Side-chain edits in a minibinder against chorismate mutase

The target was chorismate mutase, the enzyme that converts chorismate to prephenate on the way to the aromatic amino acids. The site was made of two stretches of its chain, each a loop leading into a helix, and the binder was a helical design of 68 residues.

Target sequence: MAIPAMSNTSLKMRALRGATTASANTAAAMTEAVDELLDALISNNGLQGDQVLSATFSVTADLDAMFPASLARRRPGWDGVALLDCQQMRVQGDLPRCIRVLVQAQMPAEQTLHHPYLRDTQRLRPDRSSHN

Starting binder sequence: SSARARELLRRARVLLEELKRRAPGKSPGFRASVRKLERSISALEGADDPSVDKARTIVEILELMAEQ

In silico complex, binder last:
């Protein structure tokens, strides 16, 4: 018997998290890393740009070649998304060349969310940290 | 095609030379990017059958950098 409380039309504001690393502090390396991360967020969640309210990026201090938000802004349907680039707070032992993103989007309330943690960021995955 | 890739490389070279003029006042990552892009452009300029996809990606990155 299908669970009747699962309604695809019941939308609410949901949050997606993601992370990756850039291979170098260069525009090309950051572009490759951010595009890969956004591709994963979009494809794994079936995300349309008009669902996205905002996306906030953070980068570690060893990345200064380019603004991740400039890459997000050029994606199809994302020209109206509120975007912010932040400096990741420096913590000793932090993962180098790390790019994180927080996305707020209107999505079905019962949809399983996928939070891509790519490349060297596996230790940051939410399911291993139990932090909200 | 080779003709399309050559056209993109010509545009890439124009953008690169402008960015090289700006590079002394920019961040370490910007300067490193310019050096790496010049090596990539030179490699494609010397190739018998340069990749259109690689050339297009290089132009896109150069355009994004030019907006910074």
């Amino acid at each position: 018997m299908a669970i009747p409380a699962m309604s695809n039309t019941s939308l609410k504001m949901r949050a997606l998290r993601g992370a990756t690393t850039a291979s170098a502090n260069t525009a090309a390396a950051m572009t490759e890393a951010v595009d890969e991360l956004l591709d994963a967020l979009i494809s794994n969640n079936g995300l349309q740009g008009d669902q996205v309210l905002s996306a906030t990026f953070s980068v570690t201090a060893d990345l200064d070649a380019m603004f991740p938000a400039s890459l997000a802004r050029r994606r199809p349907g994302w020209d109206g998304v509120a975007l912010l680039d932040c400096q990741q707070m420096r913590v000793q032992g932090d993962l180098p060349r790390c790019i994180r993103v927080l996305v707020q989007a209107q999505m079905p309330a019962e949809q399983t969310l996928h939070h891509p943690y790519l490349r060297d960021t596996q230790r940051l995955r939410p399911d291993r940290s139990s932090h909200n | 095609s080779s003709a399309r890739a050559r056209e993109l490389l010509r545009r890439a070279r124009v953008l690169l030379e402008e960015l090289k003029r700006r590079a002394p006042g920019k961040s370490p990552g910007f300067r490193a990017s310019v050096r790496k892009l010049e090596r990539s452009i030179s490699a494609l300029e010397g190739a018998d059958d340069p990749s259109v996809d690689k050339a297009r990606t290089i132009v896109e990155i150069l355009e994004l950098m030019a907006e910074q």

On the target, one stretch ran from Asn25 to Thr31 and the other from Asp64 to Arg74. In the starting complex, binder Ser27, in a loop, and Gly29, early in the second helix, hydrogen-bonded to target Asp64, while binder Ser33 lay against target Thr26 and Ala27. The binder's third helix supplied nonpolar contacts through Ile61, Leu64 and Met65, and its terminal Gln68 rested on target Phe67.

Nothing here was measured: the structures were computed, and each change in binding reflects how a prediction model rated that variant's interface. Each mutant was made from the best design up to that point, called the template, and compared with it.

1. The first mutant changed binder serine 27 to tyrosine, phenylalanine 30 to isoleucine and glutamine 68 to histidine. Ser27 had bonded to the backbone of target Asp64, Phe30 had grazed target Ala65, and Gln68 had leaned on target Phe67. The mutant was predicted to bind more weakly and was set aside. It could not be placed reliably on the target. A tyrosine ring may have been too large for the serine's place, but any of the edits could have been responsible.

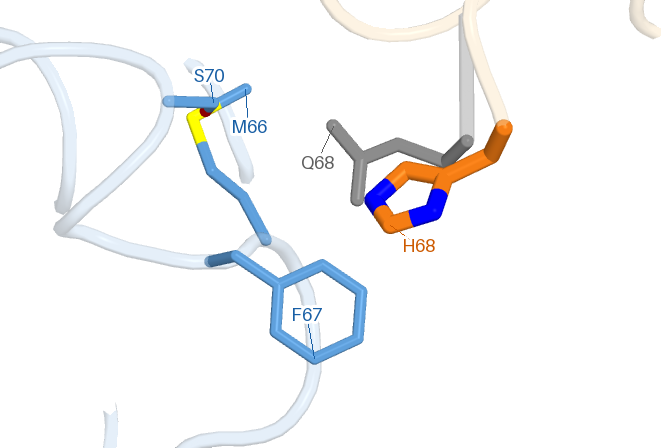
Binder glutamine 68 to histidine, overlaid on the template's pose near target Met66, Phe67 and Ser70, with the old side chain gray, the new one orange and target residues blue. These views use one predicted model apiece and draw its polar contacts as dashes; the text follows the consensus of the predictions, so the two can differ.

2. Binder glycine 29 went to lysine, glutamate 60 to lysine and leucine 64 to phenylalanine. The glycine backbone had bonded to target Asp64; in the third helix, Glu60 had just reached target Arg74, and Leu64 had packed against target Met66 and Arg74. Predicted binding was much weaker, so the template stood. No dependable arrangement emerged. Crowding at binder position 29 or 64 and charge repulsion between the new Lys60 and target Arg74 were all plausible causes.

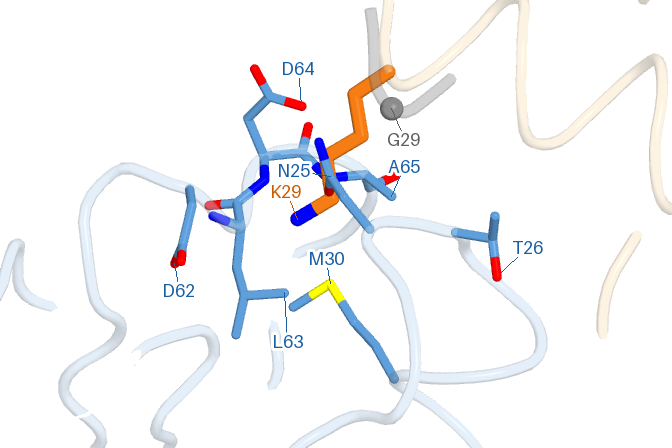
Binder glycine 29 to lysine, overlaid on the template's pose among target Asn25, Thr26, Asp64 and Ala65.

3. Binder glutamate 60, which had only brushed target Arg74, was changed to methionine. This mutant was predicted to bind more tightly and became the template. Met60 packed against that arginine, and binder Gln68 gained contact with target Met66. An acid looks like the natural partner for arginine, but the glutamate had hardly engaged it. A flexible nonpolar side chain can lie along an arginine's aliphatic stem, and probably buried more surface here.

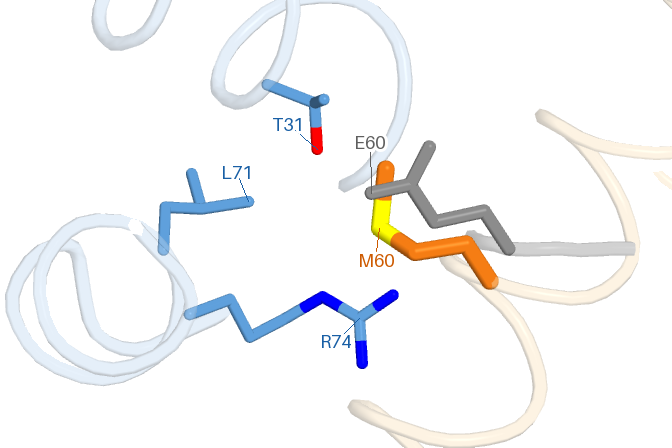
Binder glutamate 60 to methionine, with target Thr31, Leu71 and Arg74.

4. In the binder's second helix, lysine 36 was changed to glutamate. The lysine had made only glancing contact with target Thr26. The model predicted much tighter binding, and Glu36 joined Met60 in the template. The glutamate both packed against the threonine and hydrogen-bonded to it. A carboxylate is a good acceptor for a threonine hydroxyl, so the gain likely came from turning a loose approach into a defined polar contact.

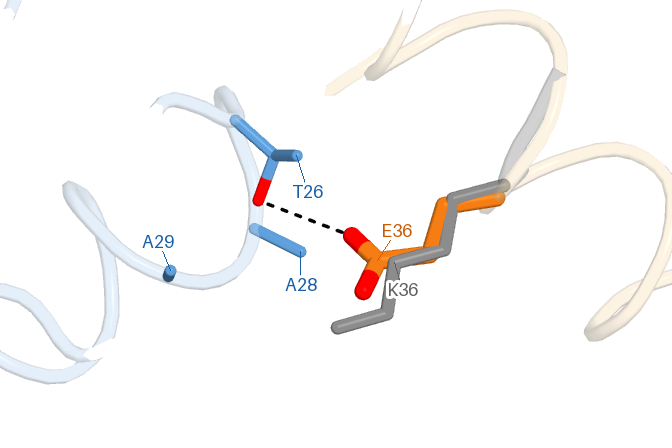
Binder lysine 36 to glutamate, with target Thr26, Ala28 and Ala29.

5. Binder serine 27 was changed to asparagine. In this template the serine lay against target Asp64 and bonded to both its backbone and its side chain. Predicted binding was about the same, and the serine stayed. Asn27 kept the packing and the backbone bond but lost the bond to the side chain, which suggested that the latter contributed little.

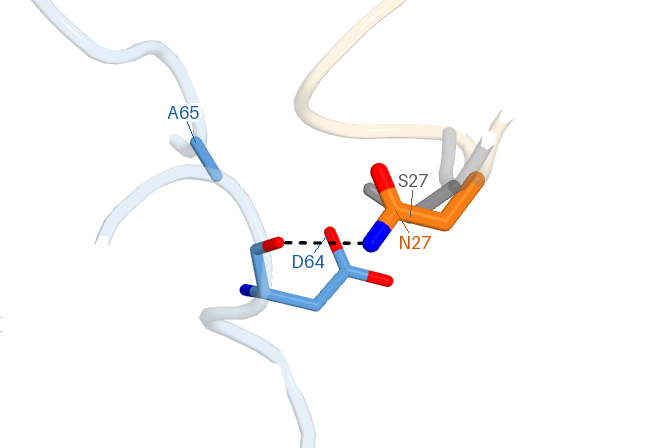
Binder serine 27 to asparagine, with target Asp64 and Ala65.

6. Along the binder's third helix, methionine 60 went to leucine, isoleucine 61 to phenylalanine and leucine 64 to valine. Met60 by now touched target Leu71 as well as Arg74, Ile61 sat on target Ala27, Ala28 and Thr31, and Leu64 covered target Met66, Leu71 and Arg74. The mutant was predicted to bind far more weakly and was dropped. Its position on the target was uncertain. All the replacements were nonpolar, so shape probably mattered: the ring may have been too bulky, or the valine too short.

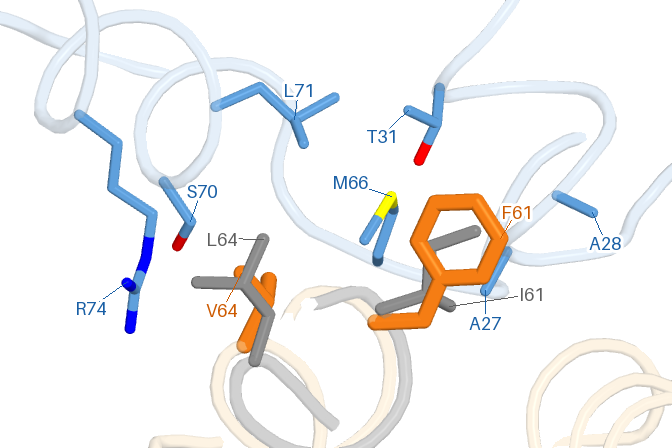
Binder leucine 64 to valine and isoleucine 61 to phenylalanine, with target Ala27, Ala28, Thr31, Met66, Leu71 and Arg74.

7. This mutant changed binder proline 28 to isoleucine, glycine 29 to lysine and serine 33 to glycine, all in the second helix. Pro28 had skimmed target Asn25 and Asp64, Gly29 had bonded to that aspartate, and Ser33 had nestled against target Thr26 and Ala27, bonding to the alanine's backbone. Much weaker binding was predicted, and no edit was kept. The model found no convincing placement. Glycine lacks the serine's hydroxyl and tends to loosen a helix, but the lysine's bulk was another likely cause.

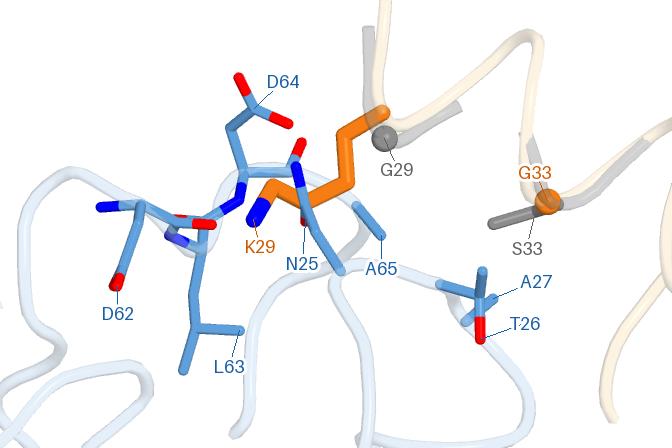
Binder glycine 29 to lysine and serine 33 to glycine, overlaid on the template's pose near target Asn25, Thr26, Ala27 and Asp64.

8. Binder glycine 29, whose backbone bonded to target Asp64, was changed to glutamine with no other edit. The mutant was predicted to bind much more weakly, leaving the template as it was. There was no trustworthy complex to inspect. The likely explanation was that a backbone bond needs a close approach, which glycine allowed and a glutamine side chain obstructed.

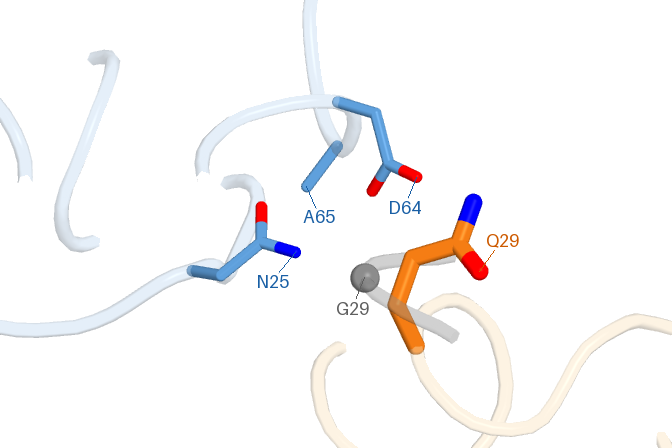
Binder glycine 29 to glutamine, with target Asn25, Asp64 and Ala65.

9. The edit of binder glycine 29 to lysine was made alone, putting a positive side chain on the residue that had bonded to target Asp64. Computed binding was far weaker, and the glycine was retained. The binder had no well-defined position. Any attraction to the aspartate apparently could not make up for the lack of room. This edit would have been enough to account for the losses in mutants 2 and 7, though that did not show their other edits to be harmless.

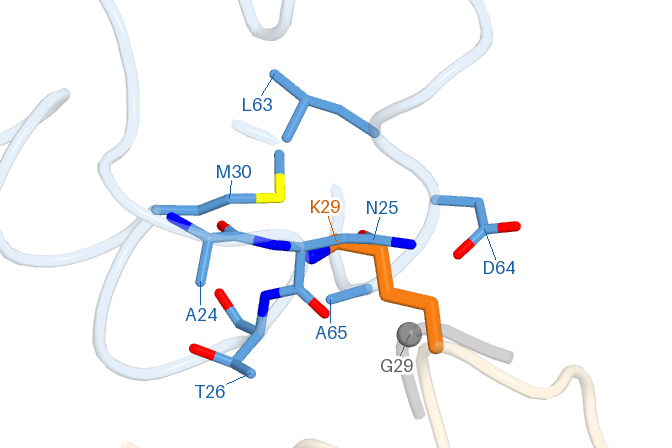
Binder glycine 29 to lysine, overlaid on the template's pose beside target Asn25, Thr26, Leu63, Asp64 and Ala65.

10. Binder leucine 19 went to alanine, glutamate 38 to aspartate and leucine 64 to isoleucine. Leu19, in the first helix, and Glu38, in the second, had no consistent contact with the target, whereas Leu64 lay on target Met66, Leu71 and Arg74. The mutant was predicted to bind more tightly, and all three edits entered the template. Ile64 kept the leucine's partners and added target Ser70, while binder Ala19 and Asp38 stayed out of the interface. A better fit of the isoleucine was the simplest reading, but no mutant tested it separately.

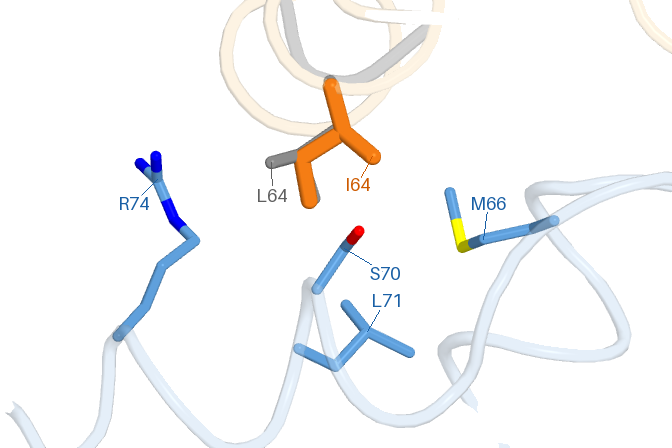
Binder leucine 64 to isoleucine, with target Met66, Ser70, Leu71 and Arg74.

11. Binder glycine 29, still bonded through its backbone to target Asp64, was changed to asparagine. The prediction was for much weaker binding, and the edit was discarded. Asn29 made its own hydrogen bond to the aspartate and binder Glu36 picked up target Ala28, but binder Ser27 lost its packing and its bonds with target Asp64. Making room for the side chain seemed to have displaced the neighbouring loop, at a cost that the new contacts did not repay.

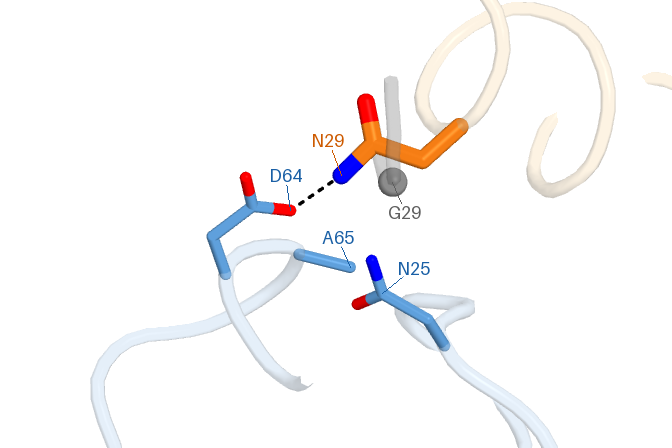
Binder glycine 29 to asparagine, with target Asn25, Asp64 and Ala65.

12. Binder glycine 29 was changed to tyrosine, serine 33 to methionine and glutamine 68 to tryptophan. The old residues had bonded to target Asp64, the backbone of target Ala27 and the backbone of target Ala65, respectively, and the glutamine also lay on target Phe67. This mutant was predicted to bind far more weakly and was not carried forward. It settled into no reliable pose. Each edit added bulk where a hydrogen bond had been, probably holding the surfaces apart, though their shares could not be separated.

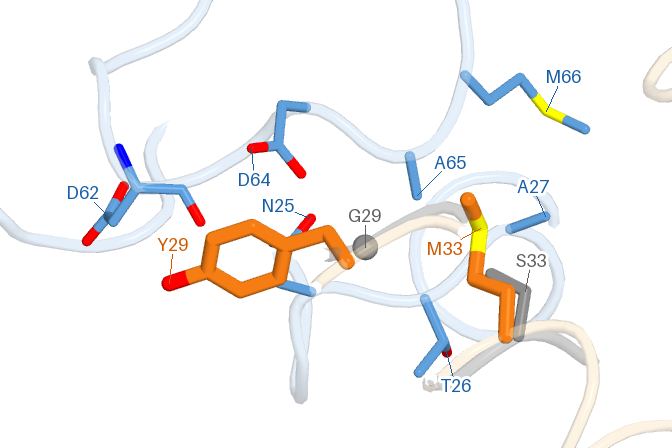
Binder glycine 29 to tyrosine and serine 33 to methionine, overlaid on the template's pose near target Thr26, Ala27, Asp64 and Ala65.

13. Alanine 32, in the binder's second helix and lightly touching target Asn25 and Thr26, was changed to leucine. Predicted binding hardly moved, and the template kept its alanine. Leu32 packed against the threonine, while binder Ser27 lost its bond to the side chain of target Asp64. The changes may have offset each other, or both may have been minor.

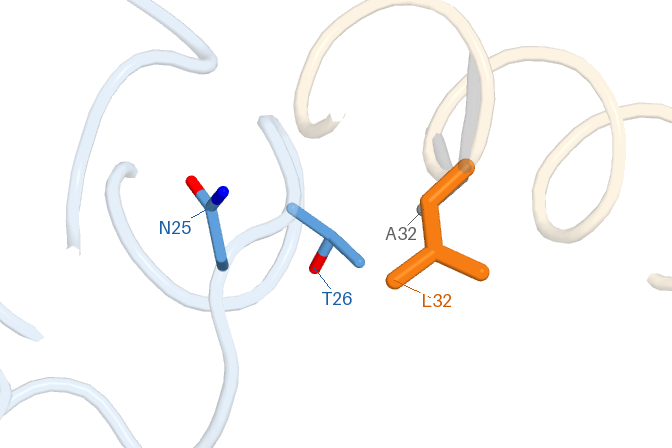
Binder alanine 32 to leucine, with target Asn25 and Thr26.

14. Binder proline 28, on the fringe of target Asn25 and Asp64, was changed to aspartate. The mutant was predicted to bind about as tightly as the template, which was retained. Asp28 made the same faint contacts. An acid near the target's aspartate might have been repelled, but this one was presumably too peripheral to matter.

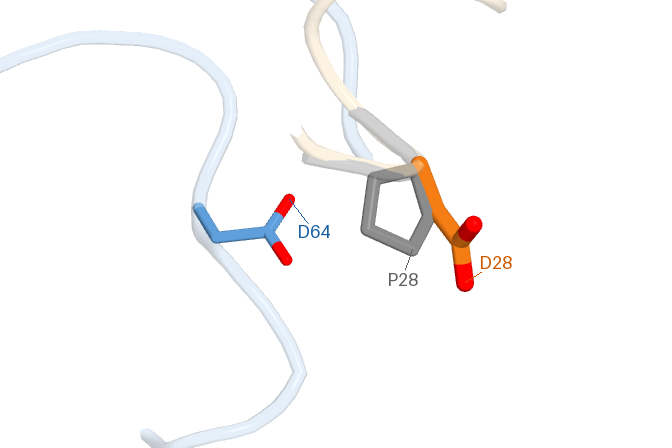
Binder proline 28 to aspartate, with target Asp64.

15. Binder glycine 29 to tyrosine was tested as a single edit, adding an aromatic ring where the backbone had met target Asp64. Binding was predicted to be much weaker, and the template was unchanged. The model could not seat the binder with any certainty. Amide, basic and aromatic side chains had now all fared badly here, which pointed to a shortage of space more than to any one chemistry.

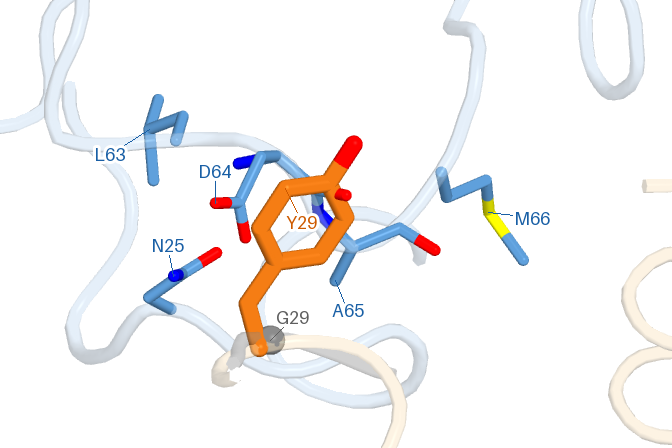
Binder glycine 29 to tyrosine, overlaid on the template's pose among target Asn25, Asp64, Ala65 and Met66.

16. Binder serine 33 was changed to valine. The serine had fitted against target Thr26 and Ala27 and bonded to the latter's backbone. The mutant was predicted to bind far more weakly, so the serine remained. No reliable contacts could be read. Valine has no hydroxyl, is branched and is somewhat larger, so a lost bond, crowding or both could have explained the result.

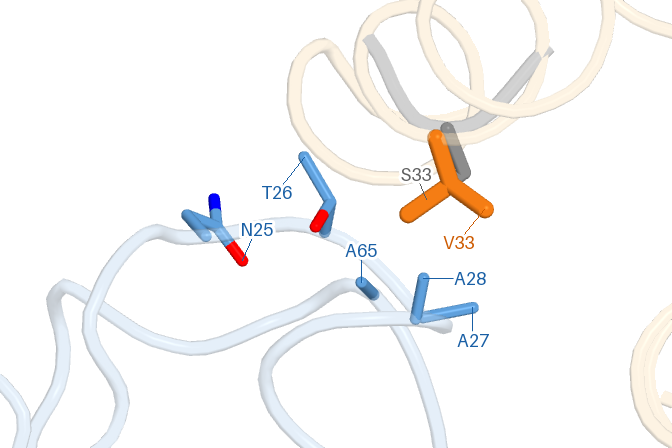
Binder serine 33 to valine, overlaid on the template's pose near target Asn25, Thr26, Ala27 and Ala28.

17. Binder proline 28, in marginal contact with target Asn25 and Asp64, was changed to valine. Predicted binding was essentially unchanged, and the proline stayed. Val28 touched the same residues just as lightly. With an acid and a nonpolar side chain both tolerated, this position appeared to contribute little, despite lying next to binder Gly29.

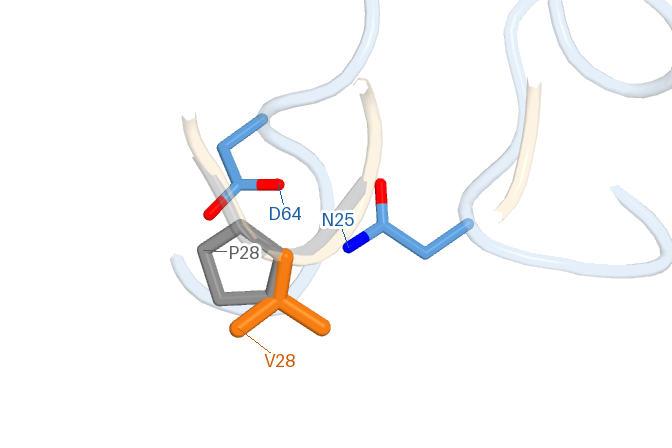
Binder proline 28 to valine, with target Asn25 and Asp64.

The best design overall was mutant 10, which carried glutamate 60 to methionine, lysine 36 to glutamate, leucine 19 to alanine, glutamate 38 to aspartate and leucine 64 to isoleucine. It was predicted to bind much more tightly than the starting binder, and its interface was modelled with confidence.

Final binder sequence: SSARARELLRRARVLLEEAKRRAPGKSPGFRASVRELDRSISALEGADDPSVDKARTIVMILEIMAEQ

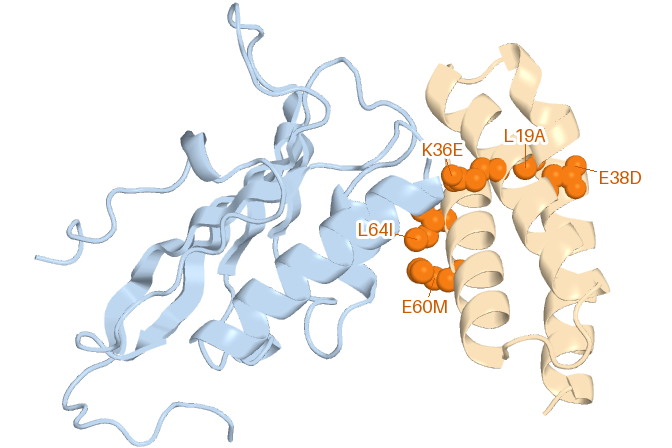
The whole final complex, with the target pale blue, the binder pale orange and the side chains that differ from the start as orange spheres.

Against this target, the predictions favored a close polar fit along the binder's second helix and the loop before it. That meant glycine at binder position 29 and a small polar residue, serine or asparagine, at 27, both bonding to target Asp64. It also meant serine at binder position 33 for the backbone of target Ala27, and glutamate at 36 for target Thr26. Binder positions 28 and 32 tolerated the replacements tried.

Along the third helix, the predictions favored nonpolar side chains of suitable shape: binder Met60 on target Leu71 and Arg74, and binder Ile64 across target Met66, Ser70, Leu71 and Arg74. Binder Ile61 and Met65 covered the patch around target Ala27, and binder Gln68 met target Ala65 and Phe67, although in this group only position 60 was edited alone. The changes to avoid, by these predictions, were adding a side chain at binder position 29, trading the serine at 33 for a bulkier nonpolar residue, and treating the third helix's nonpolar residues as interchangeable.